# Edits to a minibinder against bacterial adenylyl-sulfate kinase

The starting design is a helical minibinder of 69 residues, modelled against a bacterial adenylyl-sulfate kinase.

Target sequence: MLIIFSGLPGSGKSTIAQALAKQLNALYLRIDTIEQAIRKADEDNREMGPAGYFVAYSLAKENLQLGATVVADSVNPLALTRDAYRAIALSTRTGFLEIEIICSDIIEHRKRVETRVSEVEGLTLPDWKRVTELDYEPWNREHLILDSYSLSRDECVSWIIDVLSQCPPLEKSLNGGS

Starting design: MSPERREELKEIAEEKFDEYSEPQLERYGRLYEENPGFFERLIDFFEDDEDFVVPLFVIIEYVEKKKRR

Here is the predicted structure of the unmutated complex.
């Protein structure tokens, strides 16, 4: 099972994703963690580009092939990056769930962005201006949307587990091969 | 990806421009121009997934066609 989180910085996405991964004993893949580890290892301070995403895609694919549950934690601002995770699940013949975390109250969202501290050592978090300028492409398909303003972390996790415990959502595609 | 397969996918992509809106083509065209290596690496990573890579070729061919004008 691949569980794909999306959402703006400060939406509460990582808090919910980590709690879910812990409860499911899942592999947790956080783009920010991967990228910061690469930065710390890179003596030349070269620009990272998309390296974090390709590390995450490769690790997700490998662990899904081993039968693990994977929680992917990234902003996923583009349909392209969302489609890449979906393609990985389909290529490994595993189910997936696409989850967007939002914070519906703009005052609370701004407060979270401005007051939170990074769990990733040495990572500089975006300020409110960068968050509001982020080109977050509208979704063009059904997905699970959870509002972290209206729901607690634990309510979000319980909701996700309830969805997972029912019949597999329709997002699982059986590919008859090529 | 073999050169022959790549050319086939380019031809398929050129027939699909009408399936995309101008805003989609402009958004991803700018992304491609800023990060062409990202598109090429996605094509390599997903080379066996035609449904995933054909849209990438649509964007590449759109940008290249626009440059020739």
């Amino acid at each position: 099972m691949l569980i794909i989180f999306s959402g703006l910085p400060g939406s509460g996405k990582s808090t919910i994703a980590q709690a879910l991964a812990k409860q499911l004993n899942a592999l947790y893949l956080r783009i920010d963690t991967i990228e910061q580890a690469i930065r710390k290892a890179d003596e030349d301070n070269r620009e990272m580009g998309p390296a974090g995403y390709f590390v995450a895609y490769s690790l997700a694919k490998e662990n899904l092939q081993l039968g693990a549950t994977v929680v992917a934690d990234s902003v996923n601002p583009l349909a392209l990056t969302r489609d890449a995770y979906r393609a990985i699940a389909l290529s490994t013949r595993t189910g997936f769930l696409e989850i967007e975390i939002i914070c519906s109250d703009i005052i609370e969202h701004r407060k979270r962005v401005e007051t939170r501290v990074s769990e990733v050592e040495g990572l500089t978090l975006p300020d409110w201006k960068r968050v509001t300028e982020l080109d977050y492409e509208p979704w063009n398909r059904e997905h699970l949307i959870l509002d972290s303003y209206s729901l607690s972390r634990d309510e979000c996790v319980s909701w996700i587990i309830d969805v997972l415990s029912q019949c597999p959502p329709l997002e699982k595609s059986l590919n008859g091969g090529s | 990806m073999s050169p022959e397969r790549r050319e086939e996918l380019k031809e398929i992509a050129e027939e699909k421009f009408d399936e995309y809106s101008e805003p989609q083509l402009e958004r991803y065209g700018r992304l491609y121009e800023e990060n062409p290596g990202f598109f090429e690496r996605l094509i390599d990573f997903f080379e066996d997934d035609e449904d995933f890579v054909v849209p990438l070729f649509v964007i590449i061919e759109y940008v290249e066609k626009k440059k020739r004008r």

On binder helix 2, R27 forms a salt bridge with target D135, while Y28 hydrogen-bonds to target E137 and the backbone of A79 and L80. On helix 3, F38, R41, L42, F45 and F46 cover a largely nonpolar target surface that includes P50, F54, Y57, A84 and I88. On helix 4, F52 and L56 meet target L80.

All structures and binding outcomes here are computational estimates, and none has been measured. Each round edits the best binder so far, called the parent sequence, and is compared with it.

## Round 1: E19->K and L31->F

E19, on helix 1, has no lasting contact with the target, and L31 only grazes target L78 and L80. Together, E19->K and L31->F may render the binder more potent than the parent sequence, and both are carried forward.

K19 also stays clear of the target, but F31 rests against target P50, L78 and L80. Binder F38 gains target Y53, and binder F39 gains L80. The larger ring plausibly fills a hydrophobic space that leucine hardly reaches, although a contribution from the charge reversal cannot be excluded.

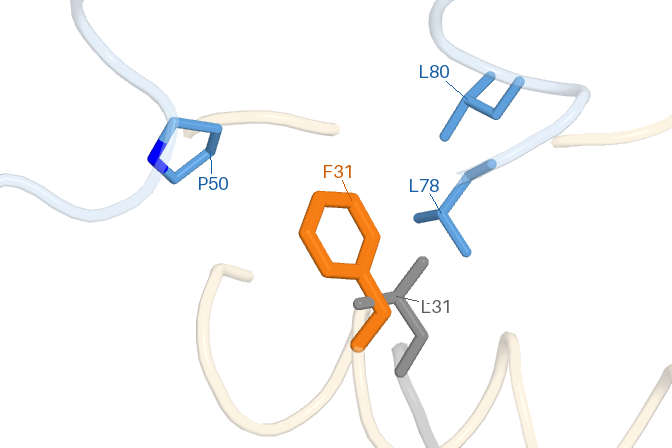
L31->F beside target P50, L78 and L80, with the old side chain gray, the new one orange and target residues blue, as in all close-ups. These views use one predicted model apiece and draw its polar contacts as dashes; the description keeps to bonds found in a majority of the models.

## Round 2: F38->Y and D49->A

F38 lies against target P50, Y53 and F54, while the loop residue D49 brushes target A87. F38->Y with D49->A is likely beneficial for binding, and the variant becomes the parent sequence.

Y38 keeps P50 and F54 but not Y53, and A49 still only brushes A87. Binder L42, F46 and F52 gain target F54, Y57 and A87, respectively, while binder F39 and L56 lose L80 and F45 loses I88. Retaining a ring while removing a charge near nonpolar surface may let the binder settle better, but the two effects are not separated.

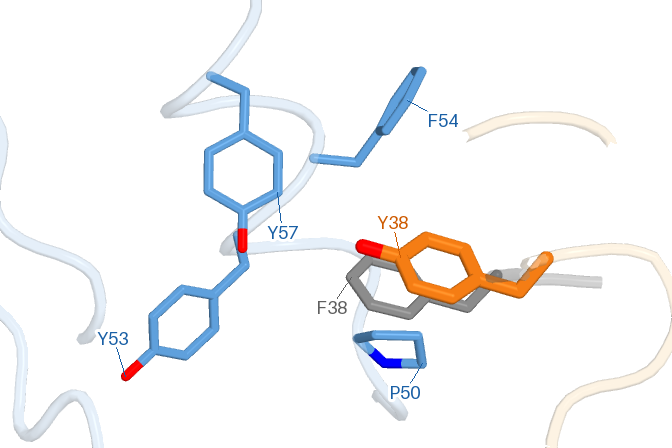
F38->Y with target P50, Y53, F54 and Y57.

## Round 3: F31->L and F52->W

F31 contacts target P50, L78 and L80, and F52 contacts target L80, D83, A84 and A87. What F31->L and F52->W are predicted to do to binding is weaken it greatly. Neither is kept.

The pose shifts. L31 just reaches L78, and W52 leaves L80 and D83 to lie against target Y57, A84, A87 and I88. New polar links form, including a salt bridge from binder K19 to D83, but apparently do not compensate for the disturbed packing around L80.

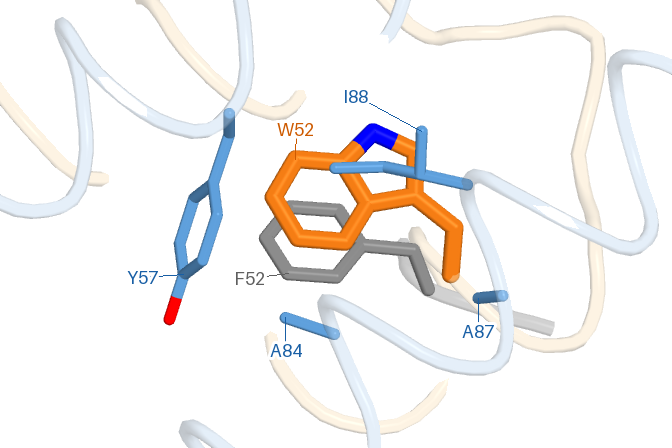
F52->W with target Y57, A84, A87 and I88, the old binder laid onto the new pose.

## Round 4: R27->S and F52->W

In the parent sequence, R27 forms salt bridges with target D135 and E137, and F52 sits against target L80, D83, A84 and A87. R27->S with F52->W may render the binder far less potent, and the pair is discarded.

The variant cannot be placed reliably on the target. Serine cannot form salt bridges, and tryptophan may be too bulky for its site. Either could account for the loss.

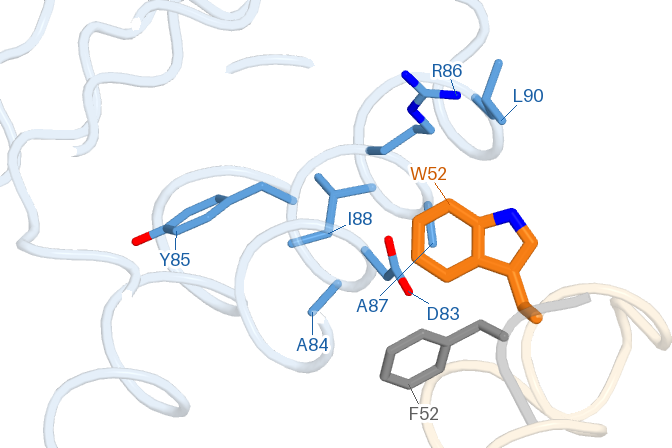
F52->W with target D83, A84, Y85, R86, A87, I88 and L90, the variant laid onto the earlier pose.

## Round 5: R27->Y and Y28->M

R27 pairs with target D135 and E137. Y28 lies against target L78, L80 and E137 and hydrogen-bonds to E137 and the backbone of A79 and L80. R27->Y with Y28->M is likely highly detrimental to binding, so the parent sequence stands.

No dependable binding arrangement emerges. The edits remove both a positive charge and a well-placed hydroxyl, probably undoing the polar attachment of helix 2.

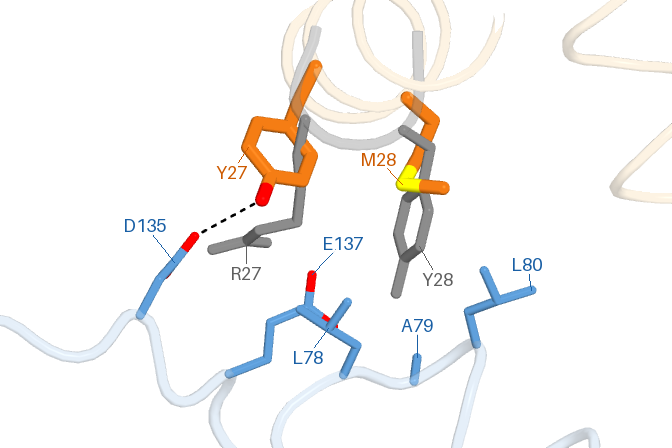
Y28->M and R27->Y with target L78, A79, L80, D135 and E137.

## Round 6: P23->E and Y28->Q

P23 makes no persistent target contact, whereas Y28 combines packing and hydrogen bonds around target L78, A79, L80 and E137. The expected effect of P23->E with Y28->Q is to weaken binding sharply, and both are dropped.

E23 remains unengaged, Q28 only skims A79, L80 and E137, and binder F31 loses target P50. Glutamine can hydrogen-bond, but probably lacks the reach and flat surface that tyrosine supplies. Replacing the proline could also affect the helix.

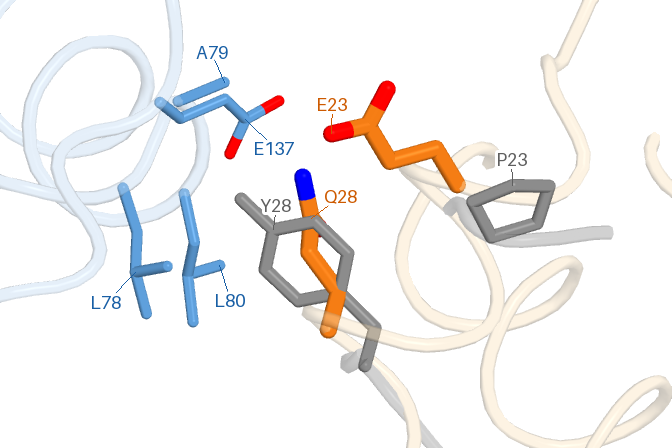
Y28->Q and P23->E with target L78, A79, L80 and E137.

## Round 7: Q24->V and F45->G

Q24 has no regular partner on the target, while F45 spans target F54, Y57, S58 and K61. Q24->V with F45->G may render the binder much less potent, and neither is retained.

The binder adopts a different pose, in which V24 meets target L78 and G45 makes no stable contact. Glycine removes the ring and tends to destabilize helices, making it the likelier cause.

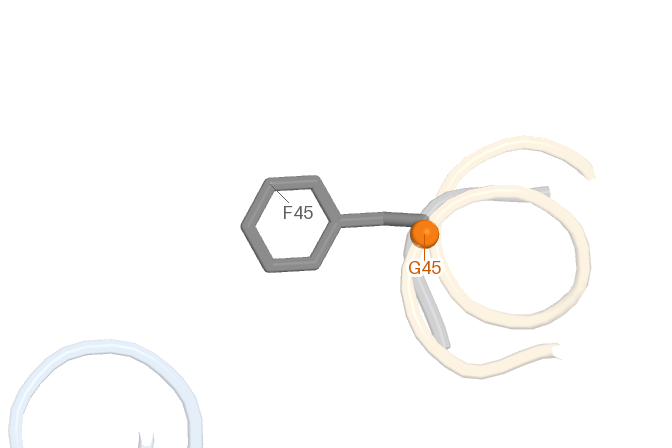
F45->G, with the old binder laid onto the new pose and no target residue close enough to draw.

## Round 8: F31->L and F52->L

F31 and F52 both touch target L80, with F31 also covering target P50 and L78, and F52 covering D83, A84 and A87. F31->L with F52->L is likely very harmful to binding and is not carried forward.

L31 makes only glancing contact with L78 and L80, and L52 retains just D83 and A84. Leucine preserves hydrophobicity but seems too small to replace this pair of rings, though their individual shares are unresolved.

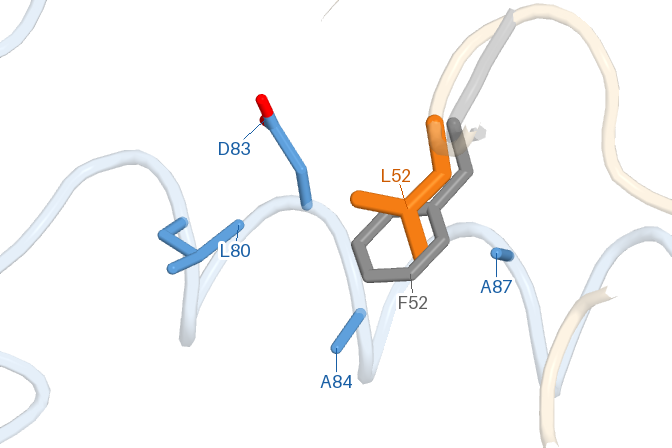
F52->L with target L80, D83, A84 and A87.

## Round 9: F46->K and A49->K

F46 nestles among target Y57, A84, A87 and I88, and A49 lightly touches A87. What F46->K and A49->K do to predicted binding is weaken it severely. The parent sequence is unchanged.

Modelling finds no convincing placement for this variant. Lysines at this largely nonpolar patch would probably have to shed water without a nearby partner for their charge.

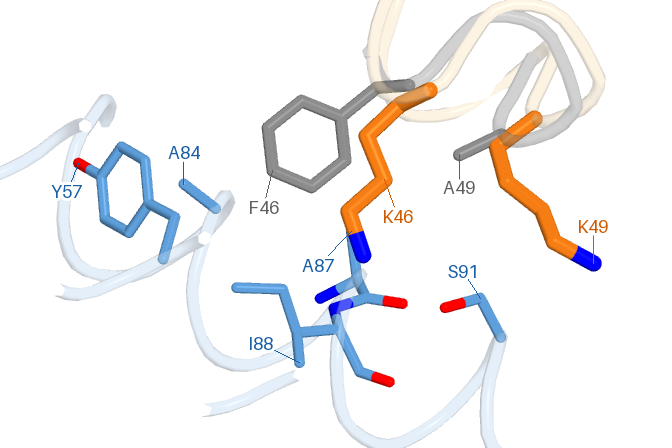
F46->K and A49->K with target Y57, A84, A87, I88 and S91, the variant laid onto the earlier pose.

## Round 10: F45->A

F45 rests on the target helix bearing F54, Y57, S58 and K61. F45->A may render the binder far less potent than the parent sequence, and it is set aside.

The complex no longer has a well-defined pose. Because this edit stands alone and alanine suits helices, the loss points to the missing ring rather than to backbone flexibility.

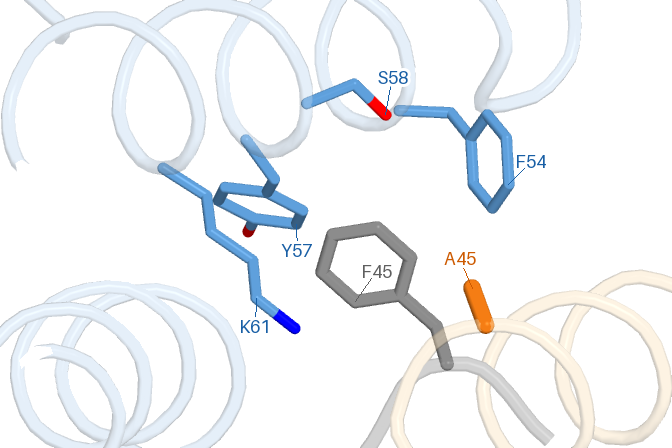
F45->A with target F54, Y57, S58 and K61.

## Round 11: Y38->E and F45->W

Y38 covers target P50 and F54, and F45 covers target F54, Y57, S58 and K61. Y38->E with F45->W is likely strongly detrimental to binding, and neither edit is adopted.

E38 keeps only P50, W45 loses K61, and binder F31 loses target L78. New hydrogen bonds from binder Q24 and R27 do not rescue the variant. Glutamate is a poor match for a hydrophobic patch, and the larger indole may fit badly, so both edits are suspect.

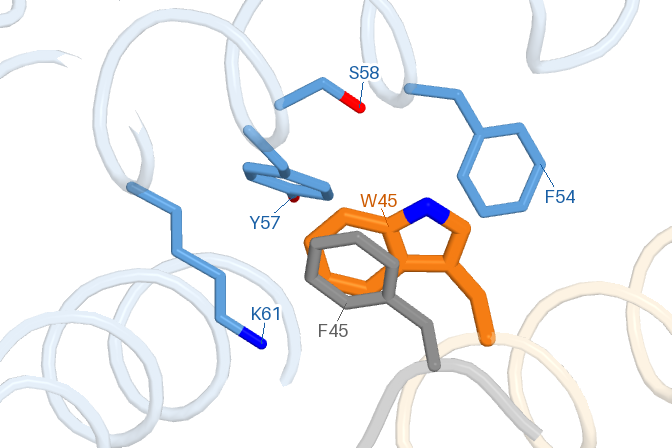
F45->W with target F54, Y57, S58 and K61.

## Round 12: F45->Y

The ring of F45 contacts target F54, Y57, S58 and K61. F45->Y is predicted to weaken binding greatly and is not kept.

Y45 retains only F54. Across the interface, binder Y28 loses its packing against target L80 and its hydrogen bonds to the A79 and L80 backbone. The site seems to have no room for the added hydroxyl, and accommodating it may unseat helix 2.

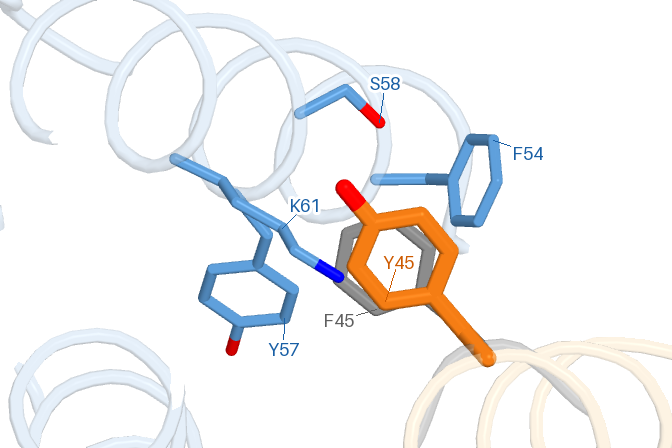
F45->Y with target F54, Y57, S58 and K61.

## Round 13: Y38->M

Y38 lies over target P50 and F54. Y38->M may render the binder much less potent, so tyrosine stays.

M38 touches P50 but not F54. Binder F39 gains target L80, while binder Y28 again loses L80 and its bonds to the target backbone. Glutamate also missed F54, whereas phenylalanine and tyrosine both reach it, suggesting that position 38 needs a ring.

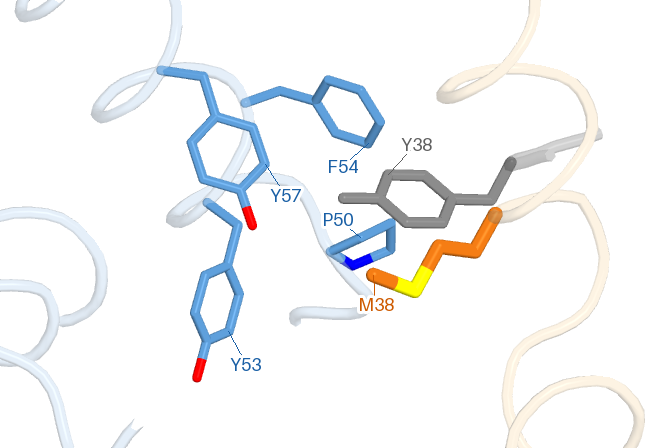
Y38->M with target P50, Y53, F54 and Y57.

## Round 14: R27->E and L42->F

R27 pairs with target D135 and E137, and L42 sits against target F54 and Y57. R27->E with L42->F is likely very unfavorable for binding, and both are discarded.

No trustworthy pose is obtained. Glutamate would face two like charges, and phenylalanine may crowd the target's aromatic rings. The round cannot distinguish these explanations.

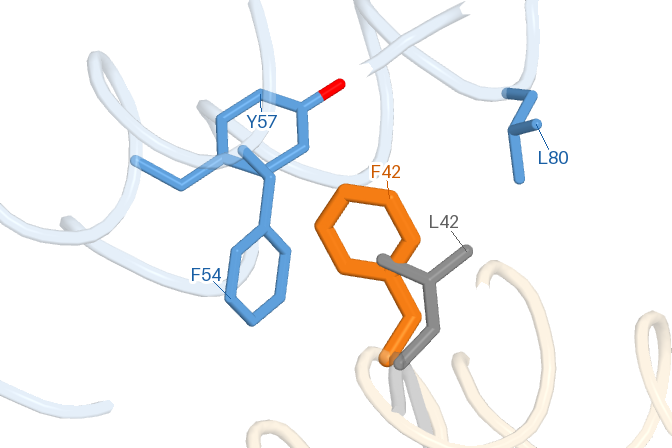
L42->F with target F54, Y57 and L80, the variant laid onto the earlier pose.

## Round 15: R27->K and F45->L

R27 bridges to target D135 and E137, while F45 extends over target F54, Y57, S58 and K61. What R27->K and F45->L do to modelled binding is weaken it substantially. The parent sequence is retained.

K27 preserves both salt bridges. L45 packs only against F54, although its backbone hydrogen-bonds to K61, and binder Y28 loses target L78 and its bond to the L80 backbone. Leucine's poorer coverage is the more probable cause, consistent with a site that closely matches phenylalanine.

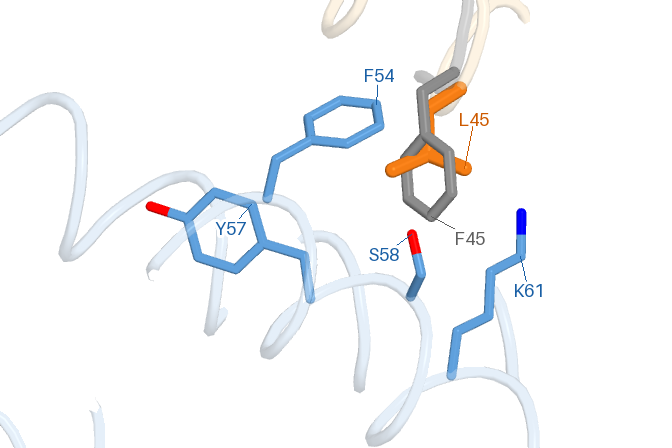
F45->L with target F54, Y57, S58 and K61.

## Round 16: K65->A

K65, on helix 4, has no sustained contact with the target. K65->A may render the binder more potent than the parent sequence, and it is carried forward.

A65 does not engage the target either, so the contacts do not explain the gain. An indirect effect on helix stability or overall charge is possible.

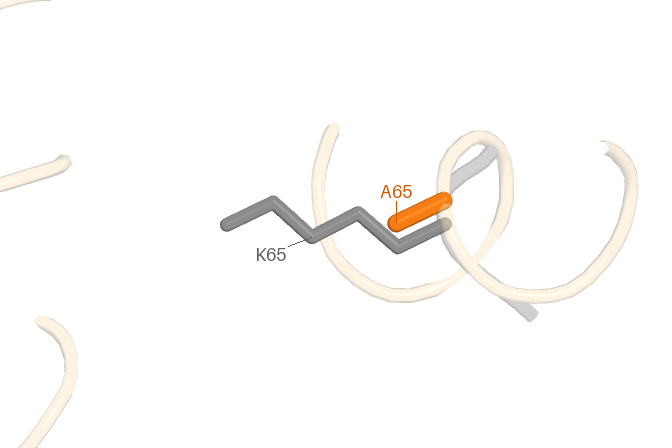
K65->A, with no target residue close enough to draw.

## The final design and what the target favors

The best design carries E19->K, L31->F, F38->Y, D49->A and K65->A. It is predicted to bind far better than the starting design, and its interface is modelled with confidence.

Final design: MSPERREELKEIAEEKFDKYSEPQLERYGRFYEENPGYFERLIDFFEDAEDFVVPLFVIIEYVEAKKRR

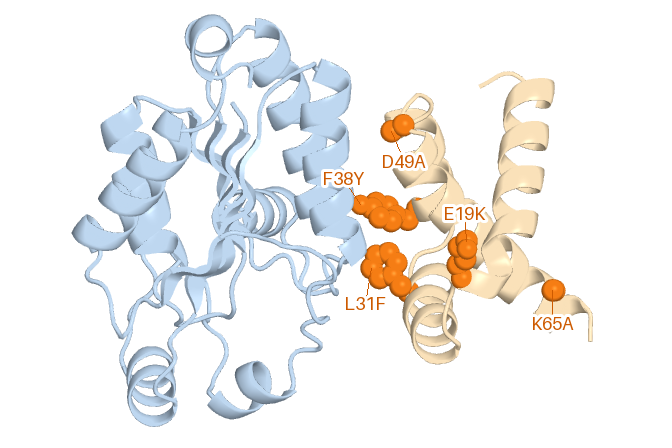
The whole final complex, with the target pale blue, the binder pale orange and side chains that differ from the start as orange spheres.

The predictions favor a closely fitted, aromatic-rich binder face with a polar attachment at one edge. The clearest preferences, supported by single edits, are phenylalanine at binder position 45, against target F54, Y57, S58 and K61, and a ring at 38, over target P50 and F54.

Paired edits give less direct support for phenylalanine at binder 31 and 52, around target L80, and at 46, beside target A84, A87 and I88, with leucine at 42. At the polar edge, the models favor a positive side chain at binder 27, facing target D135 and E137, and tyrosine at 28, which both packs and hydrogen-bonds to the backbone of target A79 and L80.

The predictions argue against placing charges on the hydrophobic face, trading its rings for smaller side chains, or enlarging the phenylalanines at 45 and 52. Even one added hydroxyl at 45 is disfavored, so this target appears to require a matching shape as well as hydrophobicity.